The starting design is a 94-residue minibinder against a DUF2922 domain-containing protein from Weissella. All structures and binding effects here are computed predictions, not experimental findings.

Target sequence: MNQVLELSFLAPGQQATDTNKKLSVIKIKHPAATLDRDSVYQAMLKLADFEFLLNNKGESMTLGRPYMATLVATTKKIIFDESQKMI

Starting design: STPLDRQLVRVEREGKERGYSKRLISLLRQVLVLAALSFGPDATDEEVEKIVREKFPLLLKHKGLAGKPLAEKSKEQIKFFINSVKRLVEEMRQ

Computed backbone of the complex, before any changes:
Amino acid sequence: MNQVLELSFLAPGQQATDTNKKLSVIKIKHPAATLDRDSVYQAMLKLADFEFLLNNKGESMTLGRPYMATLVATTKKIIFDESQKMI
Amino acid sequence: STPLDRQLVRVEREGKERGYSKRLISLLRQVLVLAALSFGPDATDEEVEKIVREKFPLLLKHKGLAGKPLAEKSKEQIKFFINSVKRLVEEMRQ
Repeated sequence: MNQVLELSFLAPGQQATDTNKKLSVIKIKHPAATLDRDSVYQAMLKLADFEFLLNNKGESMTLGRPYMATLVATTKKIIFDESQKMI
Repeated sequence: STPLDRQLVRVEREGKERGYSKRLISLLRQVLVLAALSFGPDATDEEVEKIVREKFPLLLKHKGLAGKPLAEKSKEQIKFFINSVKRLVEEMRQ
């Protein structure tokens, strides 16, 4: 199962209650099998507090407050498979 | 304190003792936070090293560190990163 953990942060100067708020997203491929809320939230706070943070392109970035963390899973459903020889 | 909290403090101390720049220490601390979200207590040393080496090339290309890519840093700095992540995973096993 392919899972990606998406960490969404408010952009600097944005508030959770703002209309059309701008978000910054960090994507983590191959997240741990078990993730609890407090551990993820504390990790996000630490990321947002770094003086020097890099994105995947090696560019400096600045994060606002943690906004949301989502675990995104992709699933496949087989509609047909000719290697299945039963019925 | 969590295993992540202890390792973040430890690598800052050890990095300063080794004369590493604030930027290099911050990069290692960033890697540790991401590793805590990528590894459970059952992760093997081989899995840790593979993922750290996969992430390092992207971070090693950053040119803001003294005007040169991180990949031009000593082999010892890379070993320090890998060992720091392995210690984090080991503490998570306990």

Binder helix 2 lays V33, L34 and L37 on a largely nonpolar target surface that includes I28, A43 and L47, while its S26 and Q30 hydrogen-bond to the target backbone. Helix 1 meets target K46, and helix 3 reaches the target loop around L54 and G58. Each candidate mutates the template, the best binder so far.

## Candidate 1: L4->K

With L4->K, binding is predicted to weaken. The helix 1 leucine rests against target K46, whereas lysine only grazes K46 and A43. Lost packing and neighboring positive charges are plausible causes.

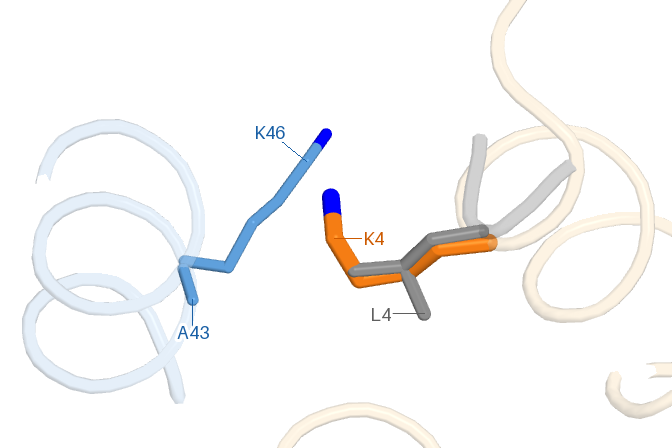
L4->K near target A43 and K46, with the old side chain gray, the new one orange and target residues blue. Dashes in these pictures mark polar contacts in a single prediction; the text goes by what most predictions agree on, which may be fewer bonds.

## Candidate 2: L8->R

L8->R is modelled as destabilizing for binding. Arginine keeps this helix 1 position against target K46, but the pose shifts, perhaps through charge repulsion. Binder R29 leaves target F50, and binder Q30 loses target L53 and its hydrogen bond to the L54 backbone.

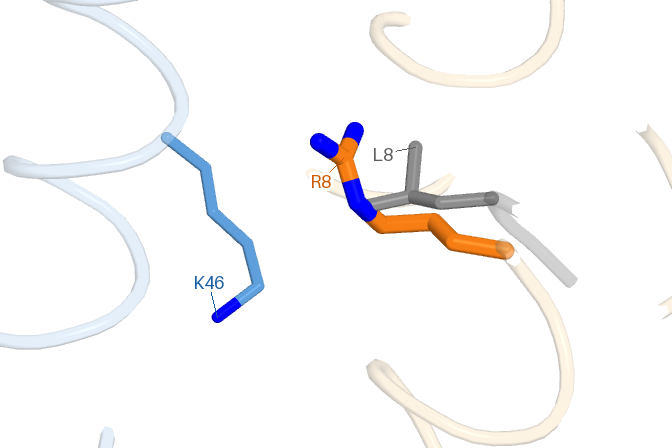
L8->R beside target K46.

## Candidate 3: D5->W

Predicted binding with D5->W worsens. Tryptophan cannot replace the aspartate's salt bridge to target K46, and binder L4 and V33 also lose their packing on that lysine. The charge pair may hold it in place for them.

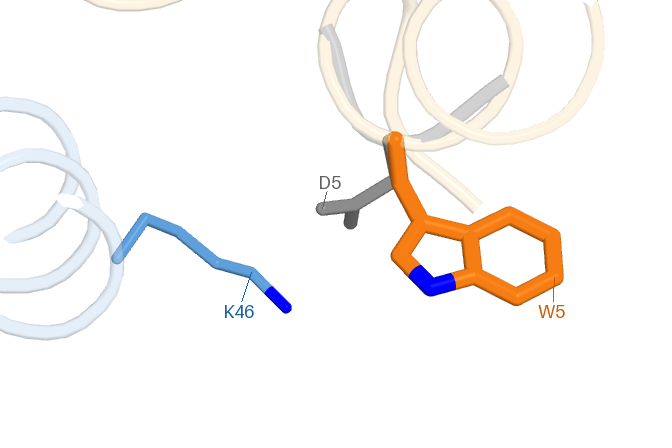
D5->W beside target K46.

## Candidate 4: V33->M

V33->M is a large computed regression from the template. The helix 2 valine sits among target A43, K46, L47 and F50. With methionine, no reliable binding arrangement emerges, suggesting little room for a longer side chain.

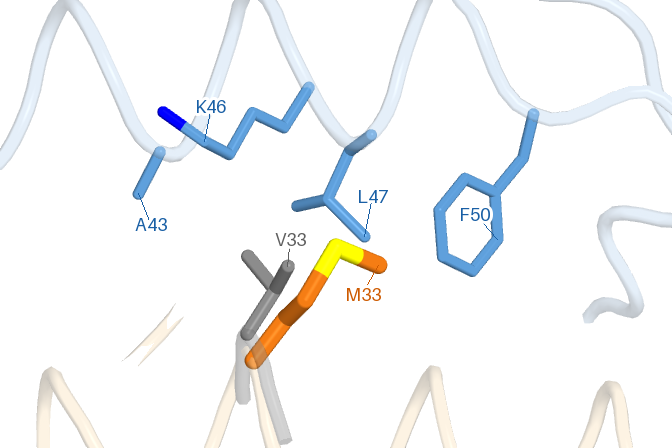
V33->M among target A43, K46, L47 and F50.

## Candidate 5: L34->V/L37->E/L65->M

With L34->V/L37->E/L65->M, expected binding drops sharply. In the template, L34 contacts target I28 and L47, L37 contacts target L5, I28, V40 and A43, and loop residue L65 has no stable partner. The variant cannot be placed with confidence. A carboxylate in the nonpolar site at binder position 37 is a likely cost, though not an isolated one.

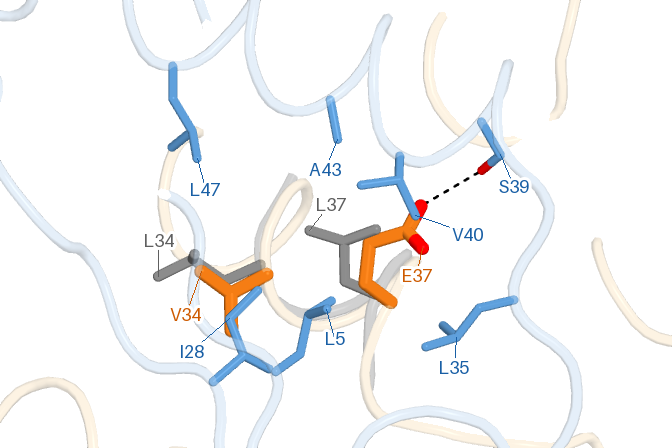
L34->V/L37->E near target L5, I28, V40, A43 and L47.

## Candidate 6: L37->V

Compared with the template, L37->V shows a loss of predicted affinity. Valine retains the contact with target L5 and the backbone hydrogen bond with target A32, but appears too short to pack against I28, V40 and A43 in the same pocket.

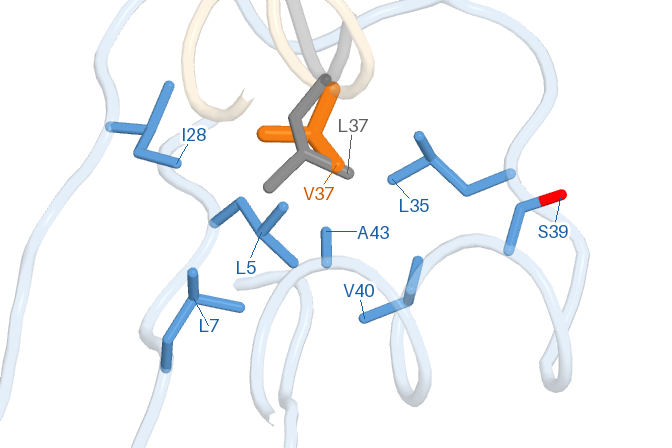
L37->V near target L5, I28, V40 and A43.

## Candidate 7: L37->F/S38->A/L65->H

L37->F/S38->A/L65->H is expected to compromise binding. Phenylalanine additionally reaches target L7, M44 and L47, and binder A38 forms a backbone hydrogen bond with target A32, which serine only brushes. Binder H65 makes no lasting contact, and binder L34 loses target I28. The ring may crowd its neighbor, but the effects cannot be separated.

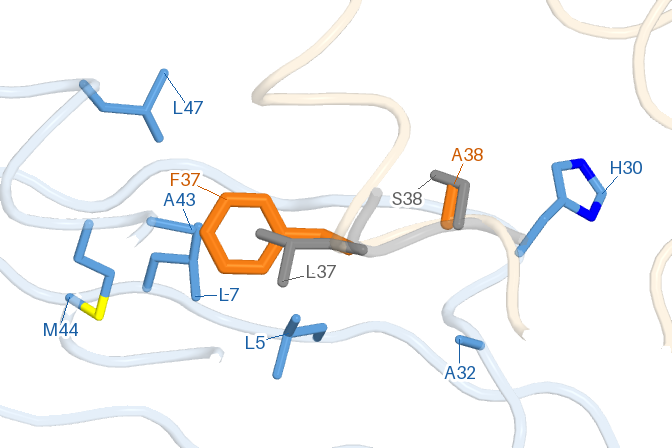
L37->F/S38->A near target L5, L7, A32, M44 and L47.

## Candidate 8: I51->F

I51->F is modelled as strongly stabilizing for binding, and replaces the starting design as the template. Neither residue at this helix 3 position steadily contacts the target, and binder L34 loses target L47, so the contacts do not explain the gain. Better packing within the binder is one possibility.

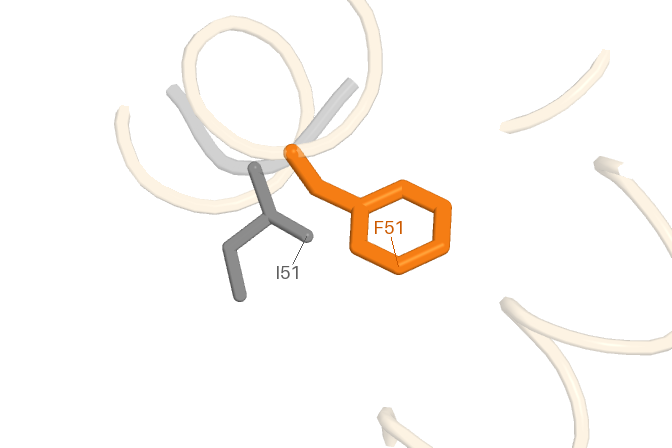
I51->F, with no target residue close enough to show.

## Candidate 9: Q30->F

Computed binding with Q30->F worsens. The helix 2 glutamine lies against target F50 and L53 and hydrogen-bonds to the L54 backbone. Phenylalanine contacts target L47 and F50 but cannot make that bond, a probable cost. Binder L27 and V33 also lose target L54 and F50, respectively.

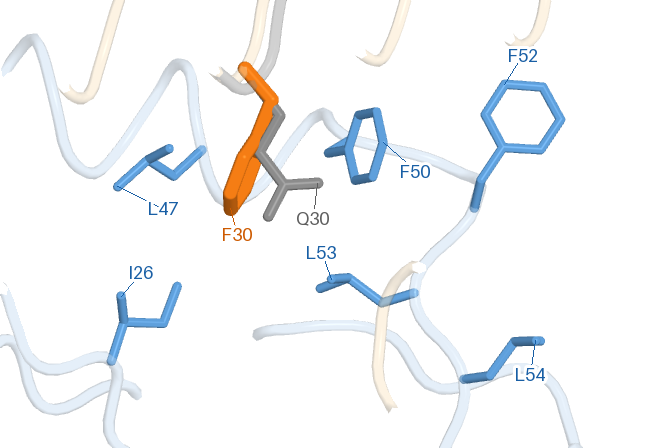
Q30->F near target L47, F50, L53 and L54.

## Candidate 10: K22->Y/Q30->Y/V33->L

K22->Y/Q30->Y/V33->L is a large predicted step down from the template. On helix 2, Y22 gains a hydrogen bond to target E51 and packing against F52. However, binder Y30 lacks the bond to target L54, and binder L33 loses target A43 and F50. Binder L27 and R29 also lose packing. Together, these losses seem to outweigh the additions.

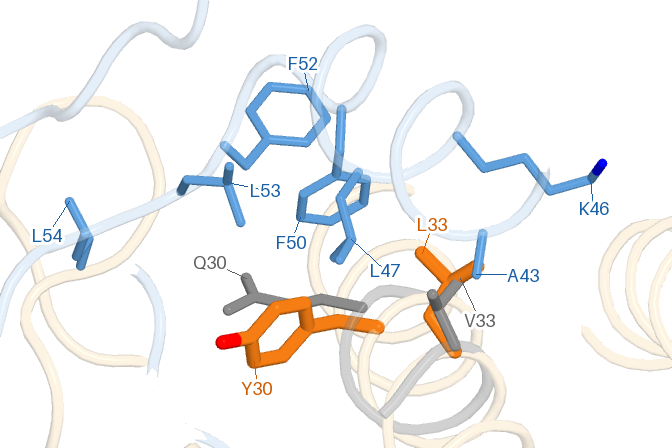
Q30->Y/V33->L near target A43, L47, F50 and L54.

## Candidate 11: Q30->W/V33->Y/L60->I

With Q30->W/V33->Y/L60->I, modelled binding falls steeply, and no dependable pose results. Binder L60 has no regular target contact, so the likelier cause is two bulky rings replacing a hydrogen-bonding glutamine and a compact valine.

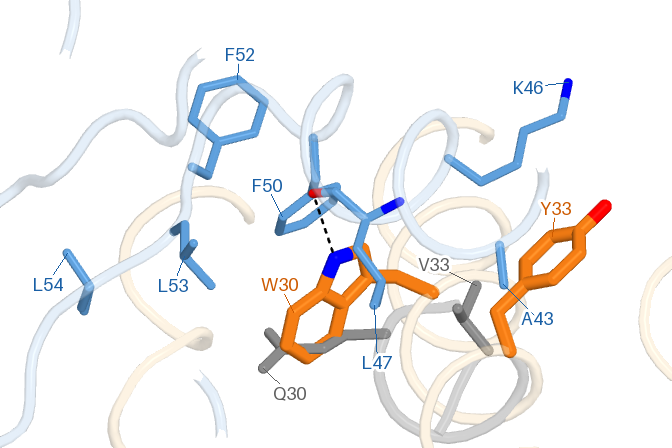
Q30->W/V33->Y near target A43, K46, F50 and L54.

## Candidate 12: L65->F

Relative to the template, L65->F shows essentially no change in predicted affinity and is not kept. Neither side chain at this loop position consistently engages the target.

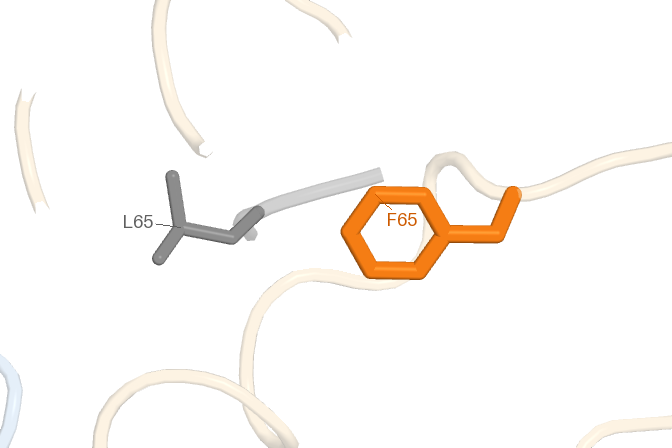
L65->F, with the old binder overlaid on the new pose and no target residue near enough to draw.

## Candidate 13: H62->N

H62->N is expected to leave binding about the same, so the template stands. On helix 3, histidine's packing against target L54 gives way to contact with target G58 and a hydrogen bond to its backbone, apparently an even trade.

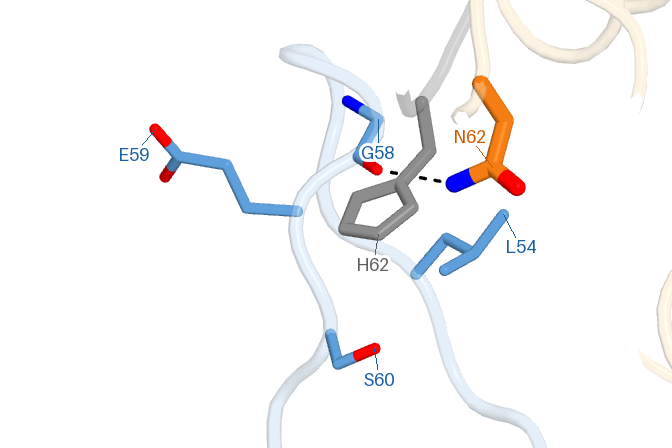
H62->N near target L54 and G58.

## Candidate 14: L59->F

L59->F is computed to be roughly neutral for binding and is not adopted. Both nonpolar side chains reach from helix 3 to target L54, and the ring finds no new partner.

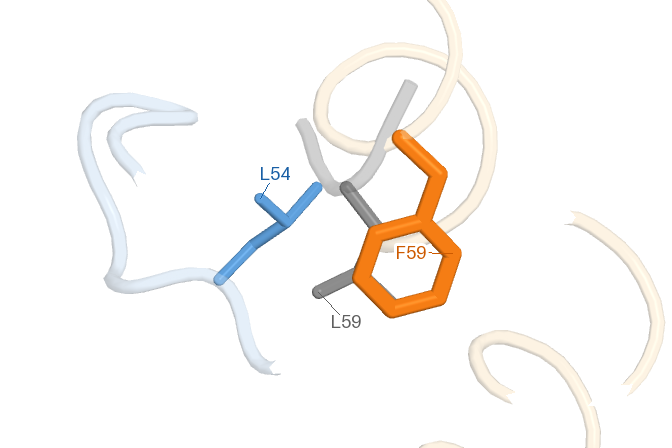
L59->F beside target L54.

## Candidate 15: L8->D/L37->Y/L60->V

Predicted binding with L8->D/L37->Y/L60->V worsens greatly, leaving the pose uncertain. Aspartate removes the leucine lying against target K46, and tyrosine brings bulk and a hydroxyl to the nonpolar site around target I28. Either could contribute, as could an indirect effect of binder V60.

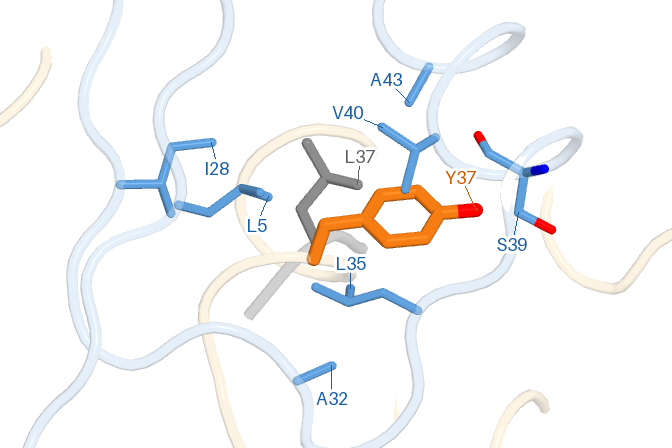
L37->Y near target L5, I28, V40 and A43.

## Candidate 16: R23->N/L59->Y/A71->S

R23->N/L59->Y/A71->S is a predicted improvement and becomes the template. On helix 2, N23 keeps arginine's contact with target F52. Binder Y59 only skims target L54, where leucine packs, and loop position 71 remains without a steady partner. Elsewhere, binder L58 gains target G58, and binder K61 meets target K57 and hydrogen-bonds to its backbone. This added hold on the loop may outweigh binder L27 and Q30 losing target L54 and F50, but no single mutation can be credited.

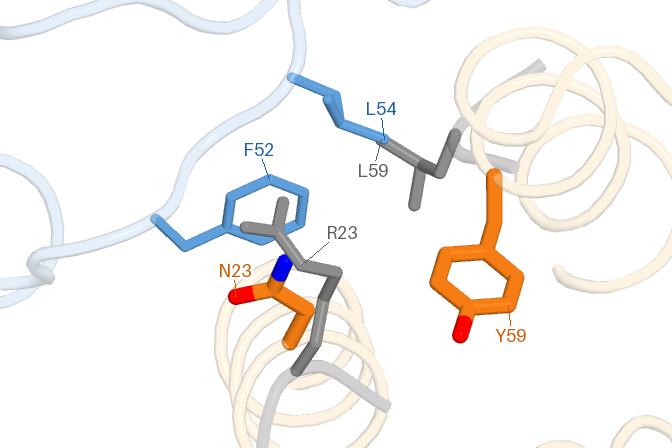
R23->N/L59->Y near target F52 and L54.

## Candidate 17: H62->R

With H62->R, computed binding goes down. Arginine preserves packing against target F52 and L54, but exchanges the hydrogen bond to the G58 backbone for one to S60. Binder Q30 and L34 regain packing, so the contacts offer no clear explanation. Ordering a long, flexible side chain may carry a cost.

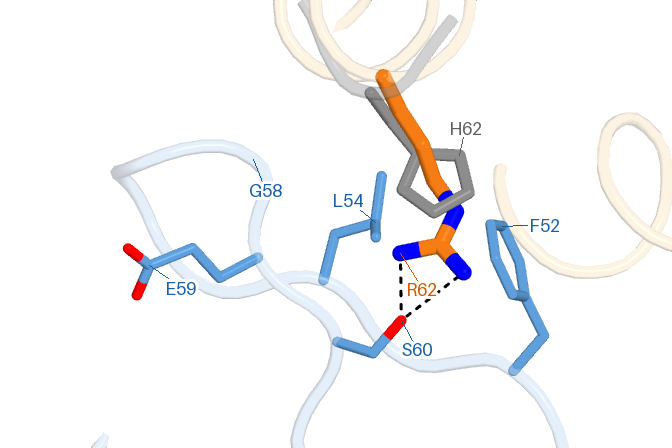
H62->R near target F52, L54, G58 and S60.

## Candidate 18: N23->D/L34->N/K63->Y

Against the template, N23->D/L34->N/K63->Y shows a large loss of predicted affinity. Binder D23 still meets target F52, and binder position 63 has no stable contact either way. Binder N34 scarcely reaches target I28, making the loss of nonpolar leucine there the likeliest cause, though it is not tested alone.

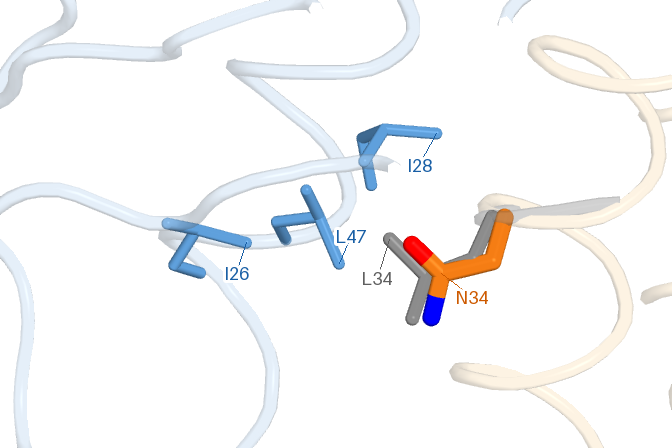
L34->N near target I26, I28 and L47.

## The resulting design

The best design is candidate 16, which carries R23->N/I51->F/L59->Y/A71->S. It has a confidently modelled interface and is predicted to bind far better than the start.

Final sequence: STPLDRQLVRVEREGKERGYSKNLISLLRQVLVLAALSFGPDATDEEVEKFVREKFPLYLKHKGLAGKPLSEKSKEQIKFFINSVKRLVEEMRQ

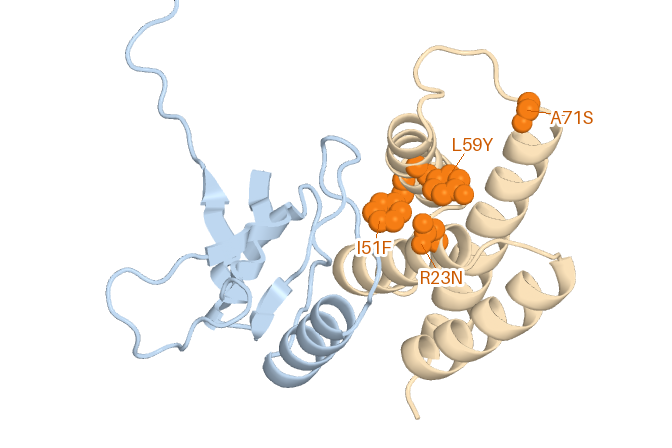
The final complex, with the target pale blue, the binder pale orange and side chains that differ from the start as orange spheres.

For this target, the predictions favor closely sized aliphatic side chains on binder helix 2: valine at 33, leucine at 37 and, on less direct evidence, leucine at 34. Beside them, glutamine at 30 hydrogen-bonds to the target backbone, as does the untested S26. On helix 1, they favor aspartate at 5 and leucines at 4 and 8, matching the charged tip and nonpolar stem of target K46.

On helix 3, L58, K61 and H62 hold the target loop from F52 to G58. Histidine or, in an earlier template, asparagine suits binder position 62. Phenylalanine at binder position 51 is strongly favored despite making no steady target contact.

The predictions argue against positive charge at binder positions 4 and 8, losing the salt bridge at 5, aromatic rings at 30, larger residues at 33, a shorter one at 37 and arginine at 62. Polar residues at 34 and charged or aromatic ones at 37 also look unfavorable, though they appear only alongside other mutations.